# Substitutions in a minibinder against a DUF302 domain-containing protein

The starting design is an 89-residue minibinder that lays its fourth strand along a loop region of the target, a DUF302 domain-containing protein, with two helices adding contacts.

Target sequence: MKYKLSEKILFDSVIFDPVNKTFEILDGSIGVYRYEDIKRFAILNENARYRGKQAPFTALLPGSGLPAGIFSYPYMYVGIKVVLKDETILGIYVSKEKTMLNTDQYLHDRKIANEIGQIFQSILNDQATLKDPSC

Starting binder: MFEKYLKKYYPNVVDYTVKIVEDENGKEREIEVFLSETKEGYIVIVAAKRKKGPVMFAYLVESKKQGEKMIEQGIKNLVEFLAEEEAAQ

This is the structural model for those sequences.
């Protein structure tokens, strides 16, 4: 569930501030980051067995283009990997608890992650327009 | 088997190899290692056969060099998982 308080767009794990052009991660790579520093993002399923062992969303499970049905560890965190222009990797964990593919919780977490992804995509689109308006 | 299957999903293969490794209990395990370029970076997949069906772990990294380094950790992770799974049965 998201709230619009003033100009901010709130999710449980991330807050967008369009006025200051920043986003704040509340679960994962906790901190405040600038829109202008975003290089790219992806919505991914992290293998819950290895959360915290490497950079966020390195160990992956199905639902991100990998073959389903041959992975034996079924638990994952749905979230967003953000790569900054300096190649810093950030993680935003949408799943509050580990989940399994195609359960109701997983589908809800993917819906929320898609909403967050649409905002990140809008941010990237706006920056591309300002940088090269003739494009 | 895994190589042909994985090439359907990851056609820009950098490396494929089969390694024999020893787990902490002295058991030899055959681990298939697959490294491929993708549009989002490099994917490392480690895989093994077992009685209840094949198992694989996947890792997305940013460079070929990171992928090559991730292979060792990926093998270790899979071997640990297999040993834990067998011990729990």
């Amino acid at each position: 569930m998201k709230y619009k308080l003033s100009e901010k767009i709130l999710f449980d794990s991330v807050i967008f501030d369009p006025v200051n052009k920043t986003f704040e991660i509340l679960d994962g790579s906790i901190g405040v980051y600038r829109y202008e520093d975003i290089k790219r993002f992806a919505i991914l399923n992290e293998n819950a067995r290895y959360r915290g062992k490497q950079a966020p969303f390195t160990a992956l499970l199905p639902g991100s283009g990998l073959p389903a049905g041959i992975f034996s560890y079924p638990y994952m965190y749905v979230g967003i990997k953000v790569v900054l222009k300096d190649e810093t990797i950030l993680g935003i964990y949408v799943s509050k608890e580990k989940t399994m593919l195609n359960t109701d919780q997983y589908l809800h977490d993917r819906k929320i992650a898609n909403e967050i992804g649409q905002i990140f995509q809008s941010i990237l689109n706006d920056q591309a327009t300002l940088k090269d308006p003739s494009c | 088997m895994f190589e042909k299957y994985l090439k359907k999903y990851y056609p820009n293969v950098v490396d494929y190899t089969v390694k024999i490794v020893e787990d902490e209990n002295g058991k030899e395990r055959e681990i298939e290692v697959f490294l491929s370029e993708t549009k989002e970076g490099y994917i490392v997949i480690v895989a093994a056969k077992r009685k209840k069906g094949p198992v694989m772990f996947a890792y997305l990294v940013e460079s070929k060099k990171q992928g090559e380094k991730m292979i060792e950790q990926g093998i270790k992770n899979l071997v640990e998982f297999l040993a834990e799974e067998e011990a729990a049965q």

On strand 4, binder Ala58 and Leu60 form backbone hydrogen bonds with target Leu60 and Thr58, respectively. Helix 1 meets target Pro67 and Ile70, helix 2 lies against target Arg49, Tyr50 and Gln54, and binder Glu62 forms salt bridges with target Arg40 and Lys81.

All structures and outcomes here are computed predictions, untested by experiment. Each variant is compared with its parent, the best design so far.

## Variant 1

What happens with M56E and L60I on strand 4 and N77E on helix 2?

The variant scores far below the parent, which is kept. In the parent, binder Met56 rests against target Ile70 and Phe71, and Asn77 hydrogen-bonds with target Tyr50. Charged glutamates plausibly suit these nonpolar and aromatic neighbours poorly, although the variant cannot be placed reliably.

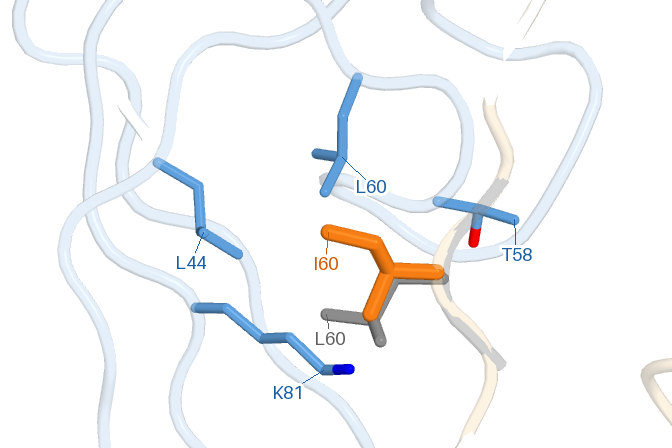
L60I on the parent's pose, with the old side chain gray, the new one orange, and target Leu44, Thr58, Leu60 and Lys81 blue. Here and below, any dashes link polar atoms that lie close in one sampled model; the description keeps to bonds found in a majority of the models.

## Variant 2

How does L60M fare alongside N77D and F81Q on helix 2?

It is disfavored by the calculation and set aside. Binder Phe81 normally touches target Arg49, Ser72 and Tyr73, and glutamine lacks its broad aromatic face. That may matter, but the new pose is uncertain and no substitution is isolated.

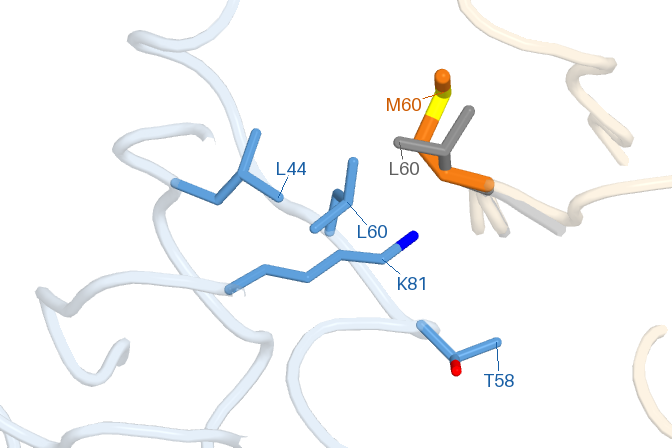
L60M on the parent's pose, near target Thr58 and Leu60.

## Variant 3

What follows from Y5R on helix 1, A58V on strand 4 and E85D on helix 2?

This variant scores far above the starting design and becomes the parent. Binder Arg5 gives up tyrosine's contact with target Pro67, keeps Ile70, and adds a hydrogen bond to the Ala68 backbone. Binder Val58 retains the backbone bond to target Leu60 but loses alanine's packing against Leu66 and Phe71. Position 85 has no lasting contact before or after.

Elsewhere, binder Phe2 gains target Ile70, Arg50 meets target Phe71, and Pro54 bonds to that residue's backbone, while Val55 and Phe81 leave target Ser72. The new hydrogen bonds and valine's preference for strands may both help, but the gain belongs to the trio.

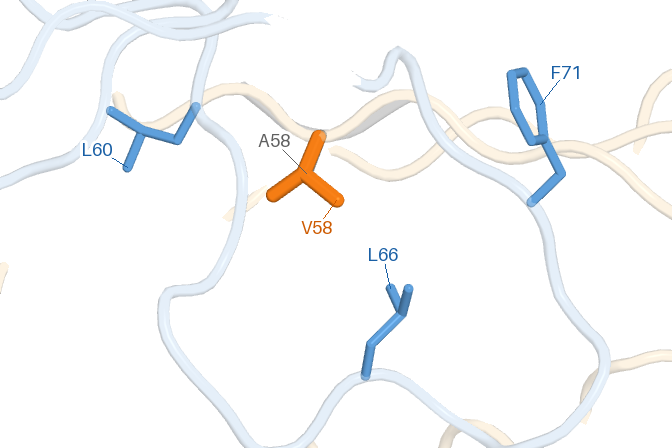
A58V with target Leu60, Leu66 and Phe71.

## Variant 4

What is the effect of F57Y and L60W on strand 4 with M70Y on helix 2?

Predicted binding is much worse, so the parent stays. Binder Phe57, Leu60 and Met70 sit against target Tyr50, Leu60 and Gln54, respectively. Every replacement is larger, which suggests crowding, though there is no dependable structure to confirm it.

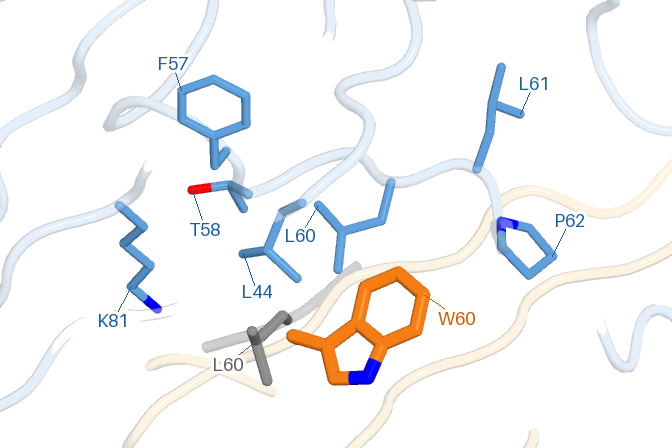
L60W on the parent's pose, among target Phe57, Thr58 and Leu60.

## Variant 5

How do F2R and R5K on helix 1 combine with the loop substitution E62K?

The result is far inferior by the score and is dropped. Its placement is unresolved, but Lys62 would bring a positive charge to target Arg40 and Lys81, where glutamate forms salt bridges. The helix substitutions may also disturb packing around target Ile70.

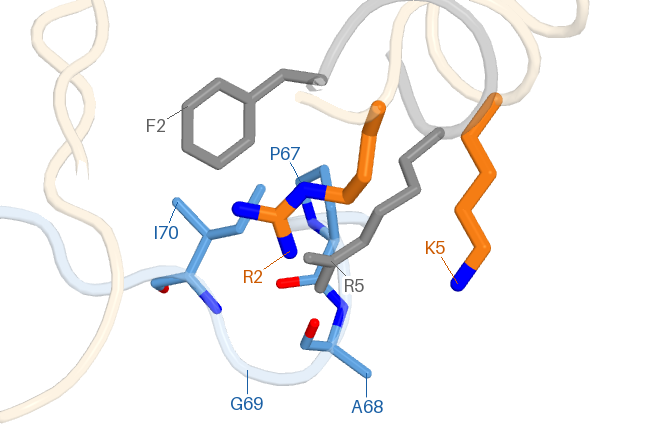
R5K and F2R on the parent's pose, beside target Pro67 through Ile70.

## Variant 6

Where does V58H, with E80S and F81Y on helix 2, leave the design?

It scores far below the parent, which stands. Histidine puts a polar ring at a strand position paired with target Leu60, and Tyr81 adds a hydroxyl to a ring that meets target Arg49 and Phe71. Either could interfere, whereas binder Glu80 only grazes target Arg49. The new contacts are unknown.

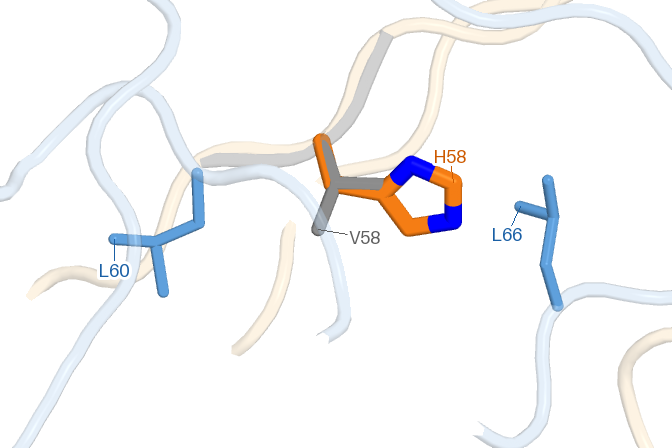
V58H on the parent's pose, near target Leu60 and Leu66.

## Variant 7

What about R5H on helix 1, R50L on strand 3 and M70K on helix 2?

The calculation strongly disfavors them, and none is kept. Histidine may be too short to reach the target Ala68 backbone as arginine does. Binder Arg50's contact with target Phe71 and Met70's with target Gln54 are also at risk, and no trustworthy pose separates these possibilities.

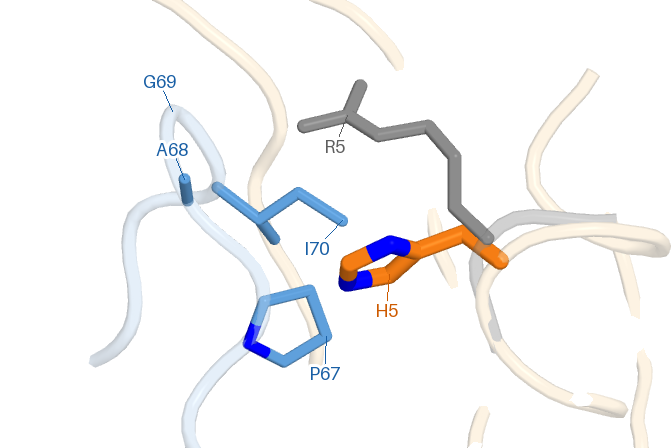
R5H on the parent's pose, with target Ala68 and Ile70.

## Variant 8

How does L60M do when paired with M70Q and N77V?

The variant is predicted to bind far worse and is discarded. Valine lacks the amide of binder Asn77, which packs against and hydrogen-bonds with target Tyr50. Both L60M variants so far also replace Asn77, so methionine need not be the cause. The binding geometry remains unsettled.

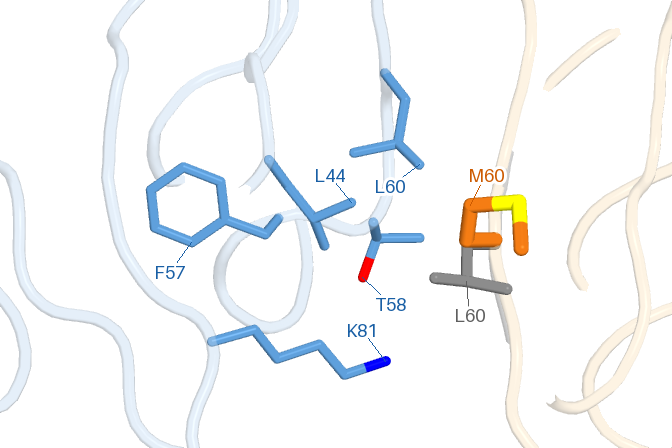
L60M on the parent's pose, beside target Leu44, Phe57 and Leu60.

## Variant 9

What do E62R, E80D and F81A do together?

They score far below the parent and go no further. No clear pose emerges, but Arg62 would probably repel target Arg40 and Lys81, while Ala81 removes the binder ring that covers target Arg49 and Phe71.

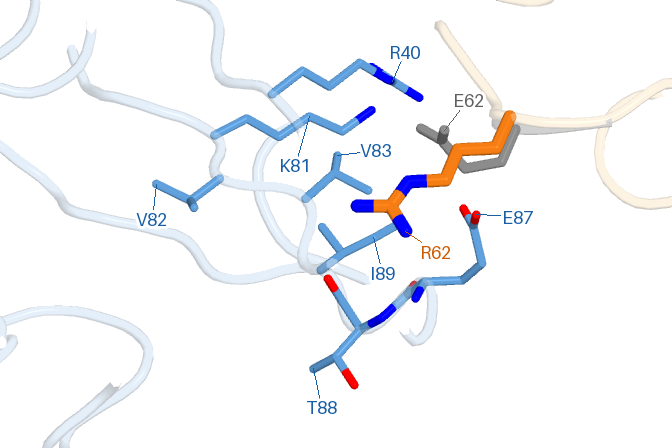
E62R on the parent's pose, near target Arg40, Lys81, Glu87 and Ile89.

## Variant 10

What comes of Y9R on helix 1 with V55F and L60M on strand 4?

The combination is strongly favored by the calculation and becomes the parent. Binder Phe55 touches target Phe71 and Ser72, where valine reaches only Phe71. Binder Met60 preserves leucine's backbone bond to target Thr58 and its packing against target Leu60. Arg9 loses tyrosine's contacts with target Gly65 and Pro67 and finds no stable replacement. At target Phe71, binder Lys52 takes over from Arg50 and Phe81.

Broader packing by Phe55 is a plausible source of the gain, though it is not isolated. Met60 is at least tolerated in this company.

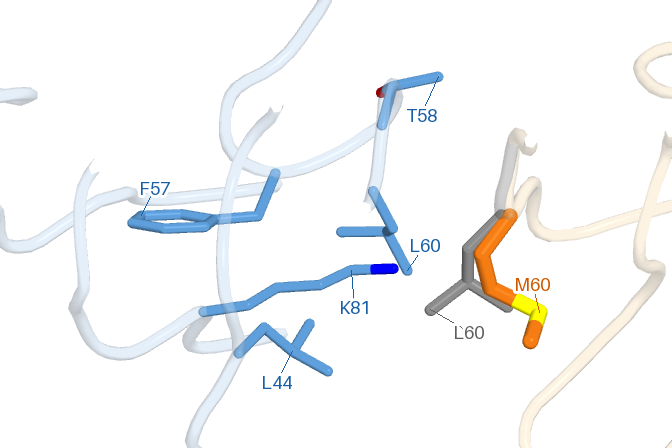
L60M with target Leu44, Phe57, Thr58, Leu60 and Lys81.

## Variant 11

How does the design respond to F55Y, F57D and E62L?

It is far inferior by the score, so the parent remains. Binder Tyr55 keeps target Phe71 but loses Ser72. Asp57 merely brushes target Tyr50, Leu61 and Leu66, in place of phenylalanine's packing against Tyr50, and Leu62 forfeits the salt bridges. The binder also shifts, separating its Lys52 and Pro54 from target Phe71 and its Met56 from target Ile70. Losing local anchors seems to unsettle the wider interface.

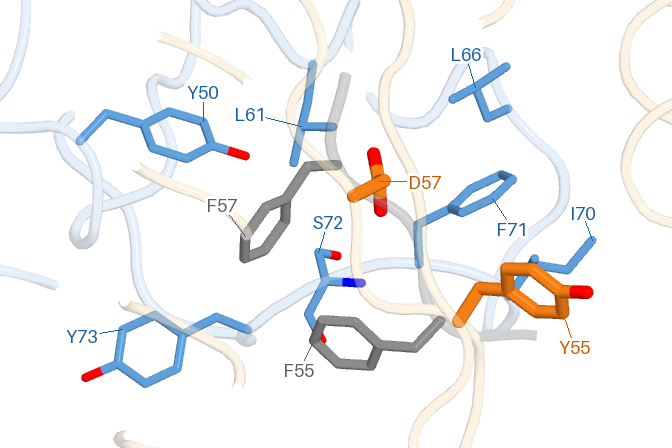
F55Y and F57D with target Tyr50, Phe71 and Ser72.

## Variant 12

What is the outcome of F2Y, E62R and M70L?

Binding is expected to be much worse, and the parent is retained. Charge reversal beside target Arg40 and Lys81 is again a likely cause. Without a reliable pose, effects on binder Phe2's contact with target Ile70 or Met70's with target Gln54 cannot be excluded.

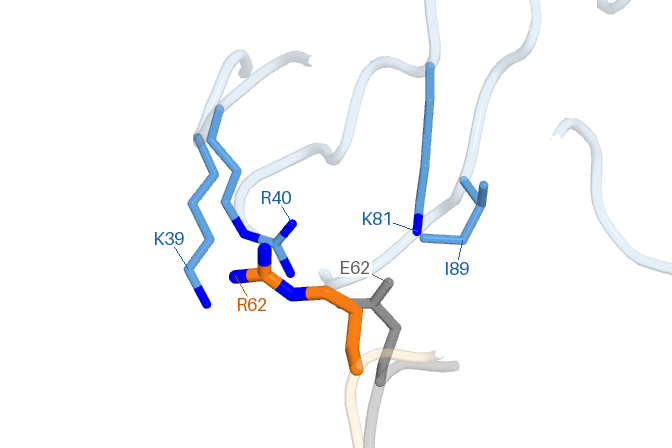
E62R on the parent's pose, beside target Lys39, Arg40, Lys81 and Ile89.

## Variant 13

How do the aromatic substitutions V58F, E62W and F81W compare with the parent?

They score far below it and are not adopted. Trp62 cannot form salt bridges with target Arg40 and Lys81, and the added bulk at binder positions 58 and 81 may fit poorly near target Leu60 and Tyr73. The modelled complex is too uncertain to tell.

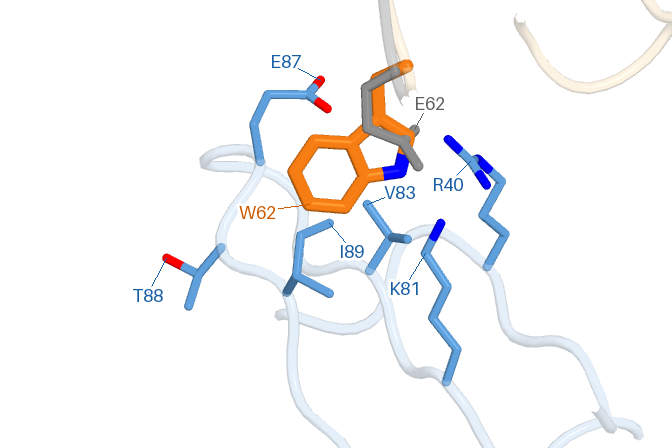
E62W on the parent's pose, among target Arg40, Lys81 and Ile89.

## Variant 14

What happens when the helices receive F2N, N77A and F81L?

The variant is heavily disfavored by the calculation, leaving the parent unchanged. The original side chains lie against target Ile70, Tyr50, and the Arg49 and Tyr73 pair, respectively. Each replacement is smaller, so lost packing is a reasonable inference, although the new arrangement is undetermined.

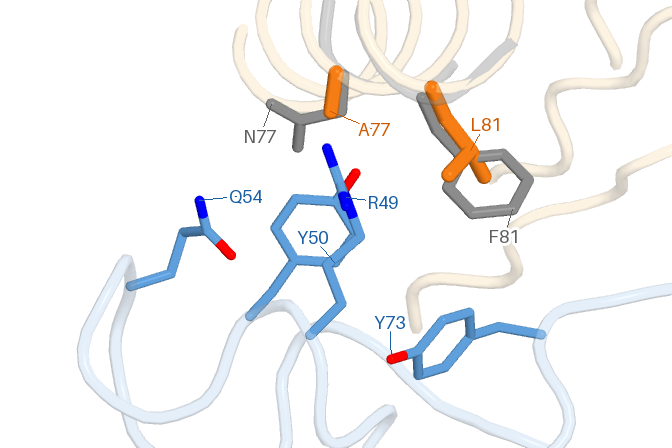
F81L and N77A on the parent's pose, with target Arg49, Tyr50 and Tyr73.

## Variant 15

What results from the loop substitution E40A with F57M and V58T?

Predicted binding is far worse, and the parent carries on. The binder shifts, and none of the new residues holds a steady contact. Gone are Phe57's packing against target Tyr50, Val58's backbone bond to target Leu60, Glu40's glancing touch on target Arg40 and Lys52's contact with target Phe71. Binder Glu62 moves away from the like-charged target Glu87, but any relief appears insufficient. Side-chain substitutions can thus cost even a backbone bond.

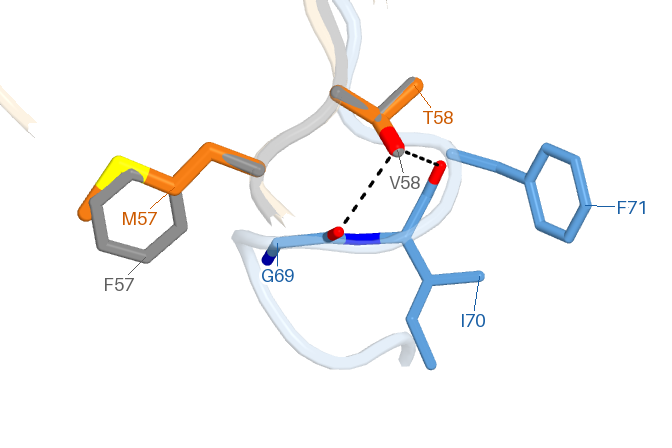
V58T and F57M, with the parent laid onto the new pose, near target Gly69, Ile70 and Phe71.

## Variant 16

How does E40L fare with Y59S and V61L on strand 4?

By the score it is far inferior, and it is dropped. Binder Glu40 and Val61 hardly reach the target, whereas Tyr59 lies against target Thr58 and Ala59. Removing that ring is the likeliest explanation, but the variant has no well-defined placement.

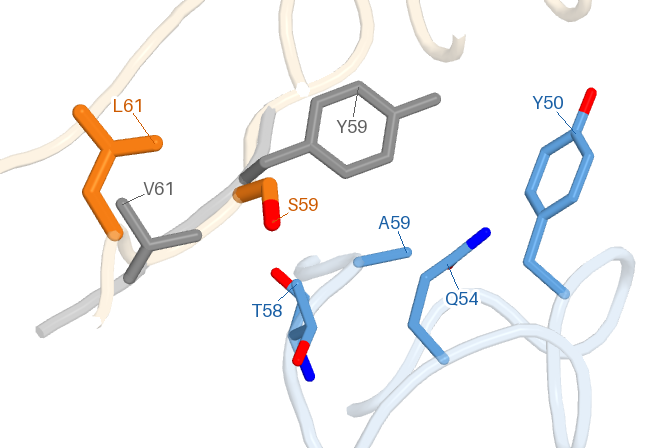
Y59S and V61L on the parent's pose, beside target Thr58 and Ala59.

## Variant 17

What if strand 4 takes F55W, M56F and M60N?

The variant scores far below the parent, which is kept. Binder Phe55 and Met56 fit against target Ile70, Phe71 and Ser72, with Met56 also making backbone hydrogen bonds. Larger side chains could distort this fit, and polar Asn60 would be a poor partner for target Leu60. No firm pose tests either idea.

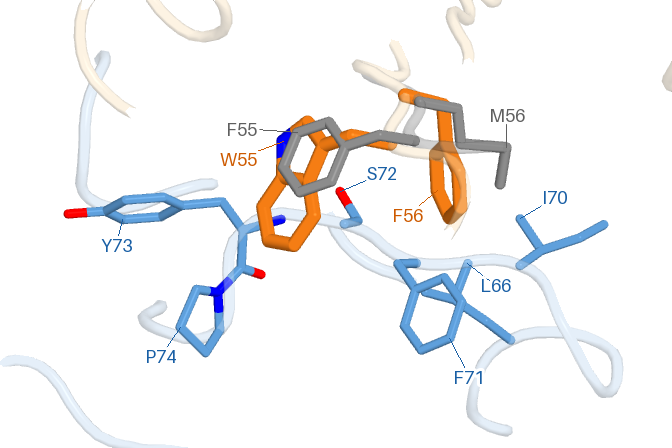
M56F and F55W on the parent's pose, with target Ile70, Phe71 and Ser72.

## Variant 18

What is the effect of F2W, P54N and E80Q?

The calculation strongly disfavors the set, and the parent stands. Binder Pro54, on strand 4, bonds to the backbone of target Phe71, and a more flexible asparagine may hold that geometry less well. Trp2 may also crowd target Ile70. The new contacts cannot be established.

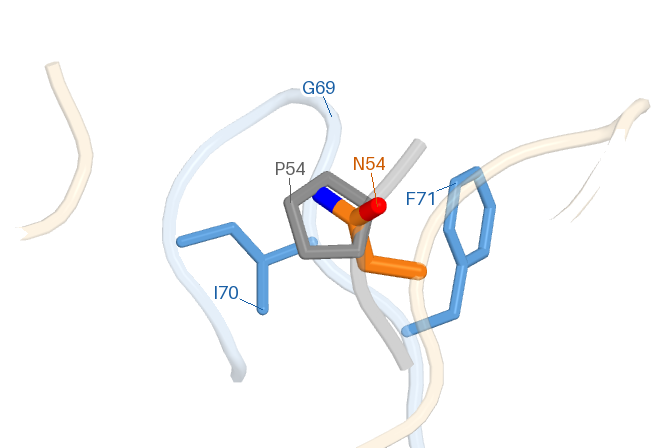
P54N on the parent's pose, near target Gly69, Ile70 and Phe71.

## The resulting design

Variant 10 is the best overall. It carries Y5R, Y9R, V55F, A58V, L60M and E85D, scores far above the starting design, and has a confidently predicted interface.

Final binder: MFEKRLKKRYPNVVDYTVKIVEDENGKEREIEVFLSETKEGYIVIVAAKRKKGPFMFVYMVESKKQGEKMIEQGIKNLVEFLAEDEAAQ

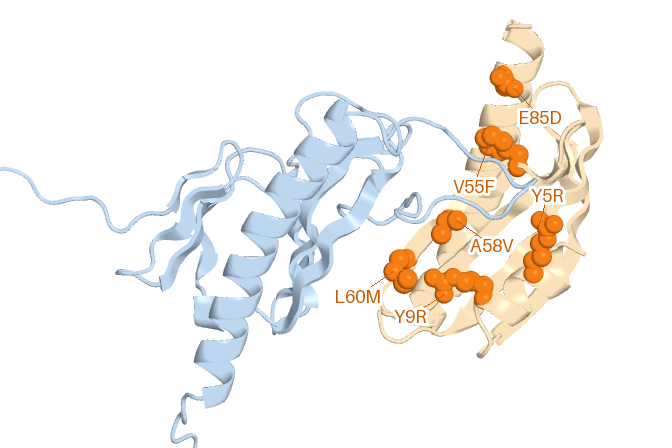
The final complex, with the target pale blue, the binder pale orange and side chains that differ from the start as orange spheres.

## What this target wants from a binder

The predictions favor a strand that pairs with the target's loop backbone: binder Pro54 and Met56 with target Phe71, Val58 with target Leu60, and Met60 with target Thr58. Its preferred side chains are largely nonpolar, with phenylalanine at 55 and 57, methionine at 56, compact valine at 58, tyrosine at 59, and methionine or leucine at 60.

Around that strand, they favor an acid at binder position 62 facing target Arg40 and Lys81, and Phe2 and Arg5 against target Ile70, with the arginine reaching the Ala68 backbone. On helix 2, the best design keeps Met70 against target Gln54, Asn77 against Tyr50, Phe81 against Arg49 and Tyr73, and Glu84 paired with Arg49.

The predictions disfavor variants that replace binder Glu62, Asn77 or Phe81, put acids at 56 or 57, or place larger rings at 56, 58 or 60. Because every substitution is tried alongside others, these preferences are inferences from combinations.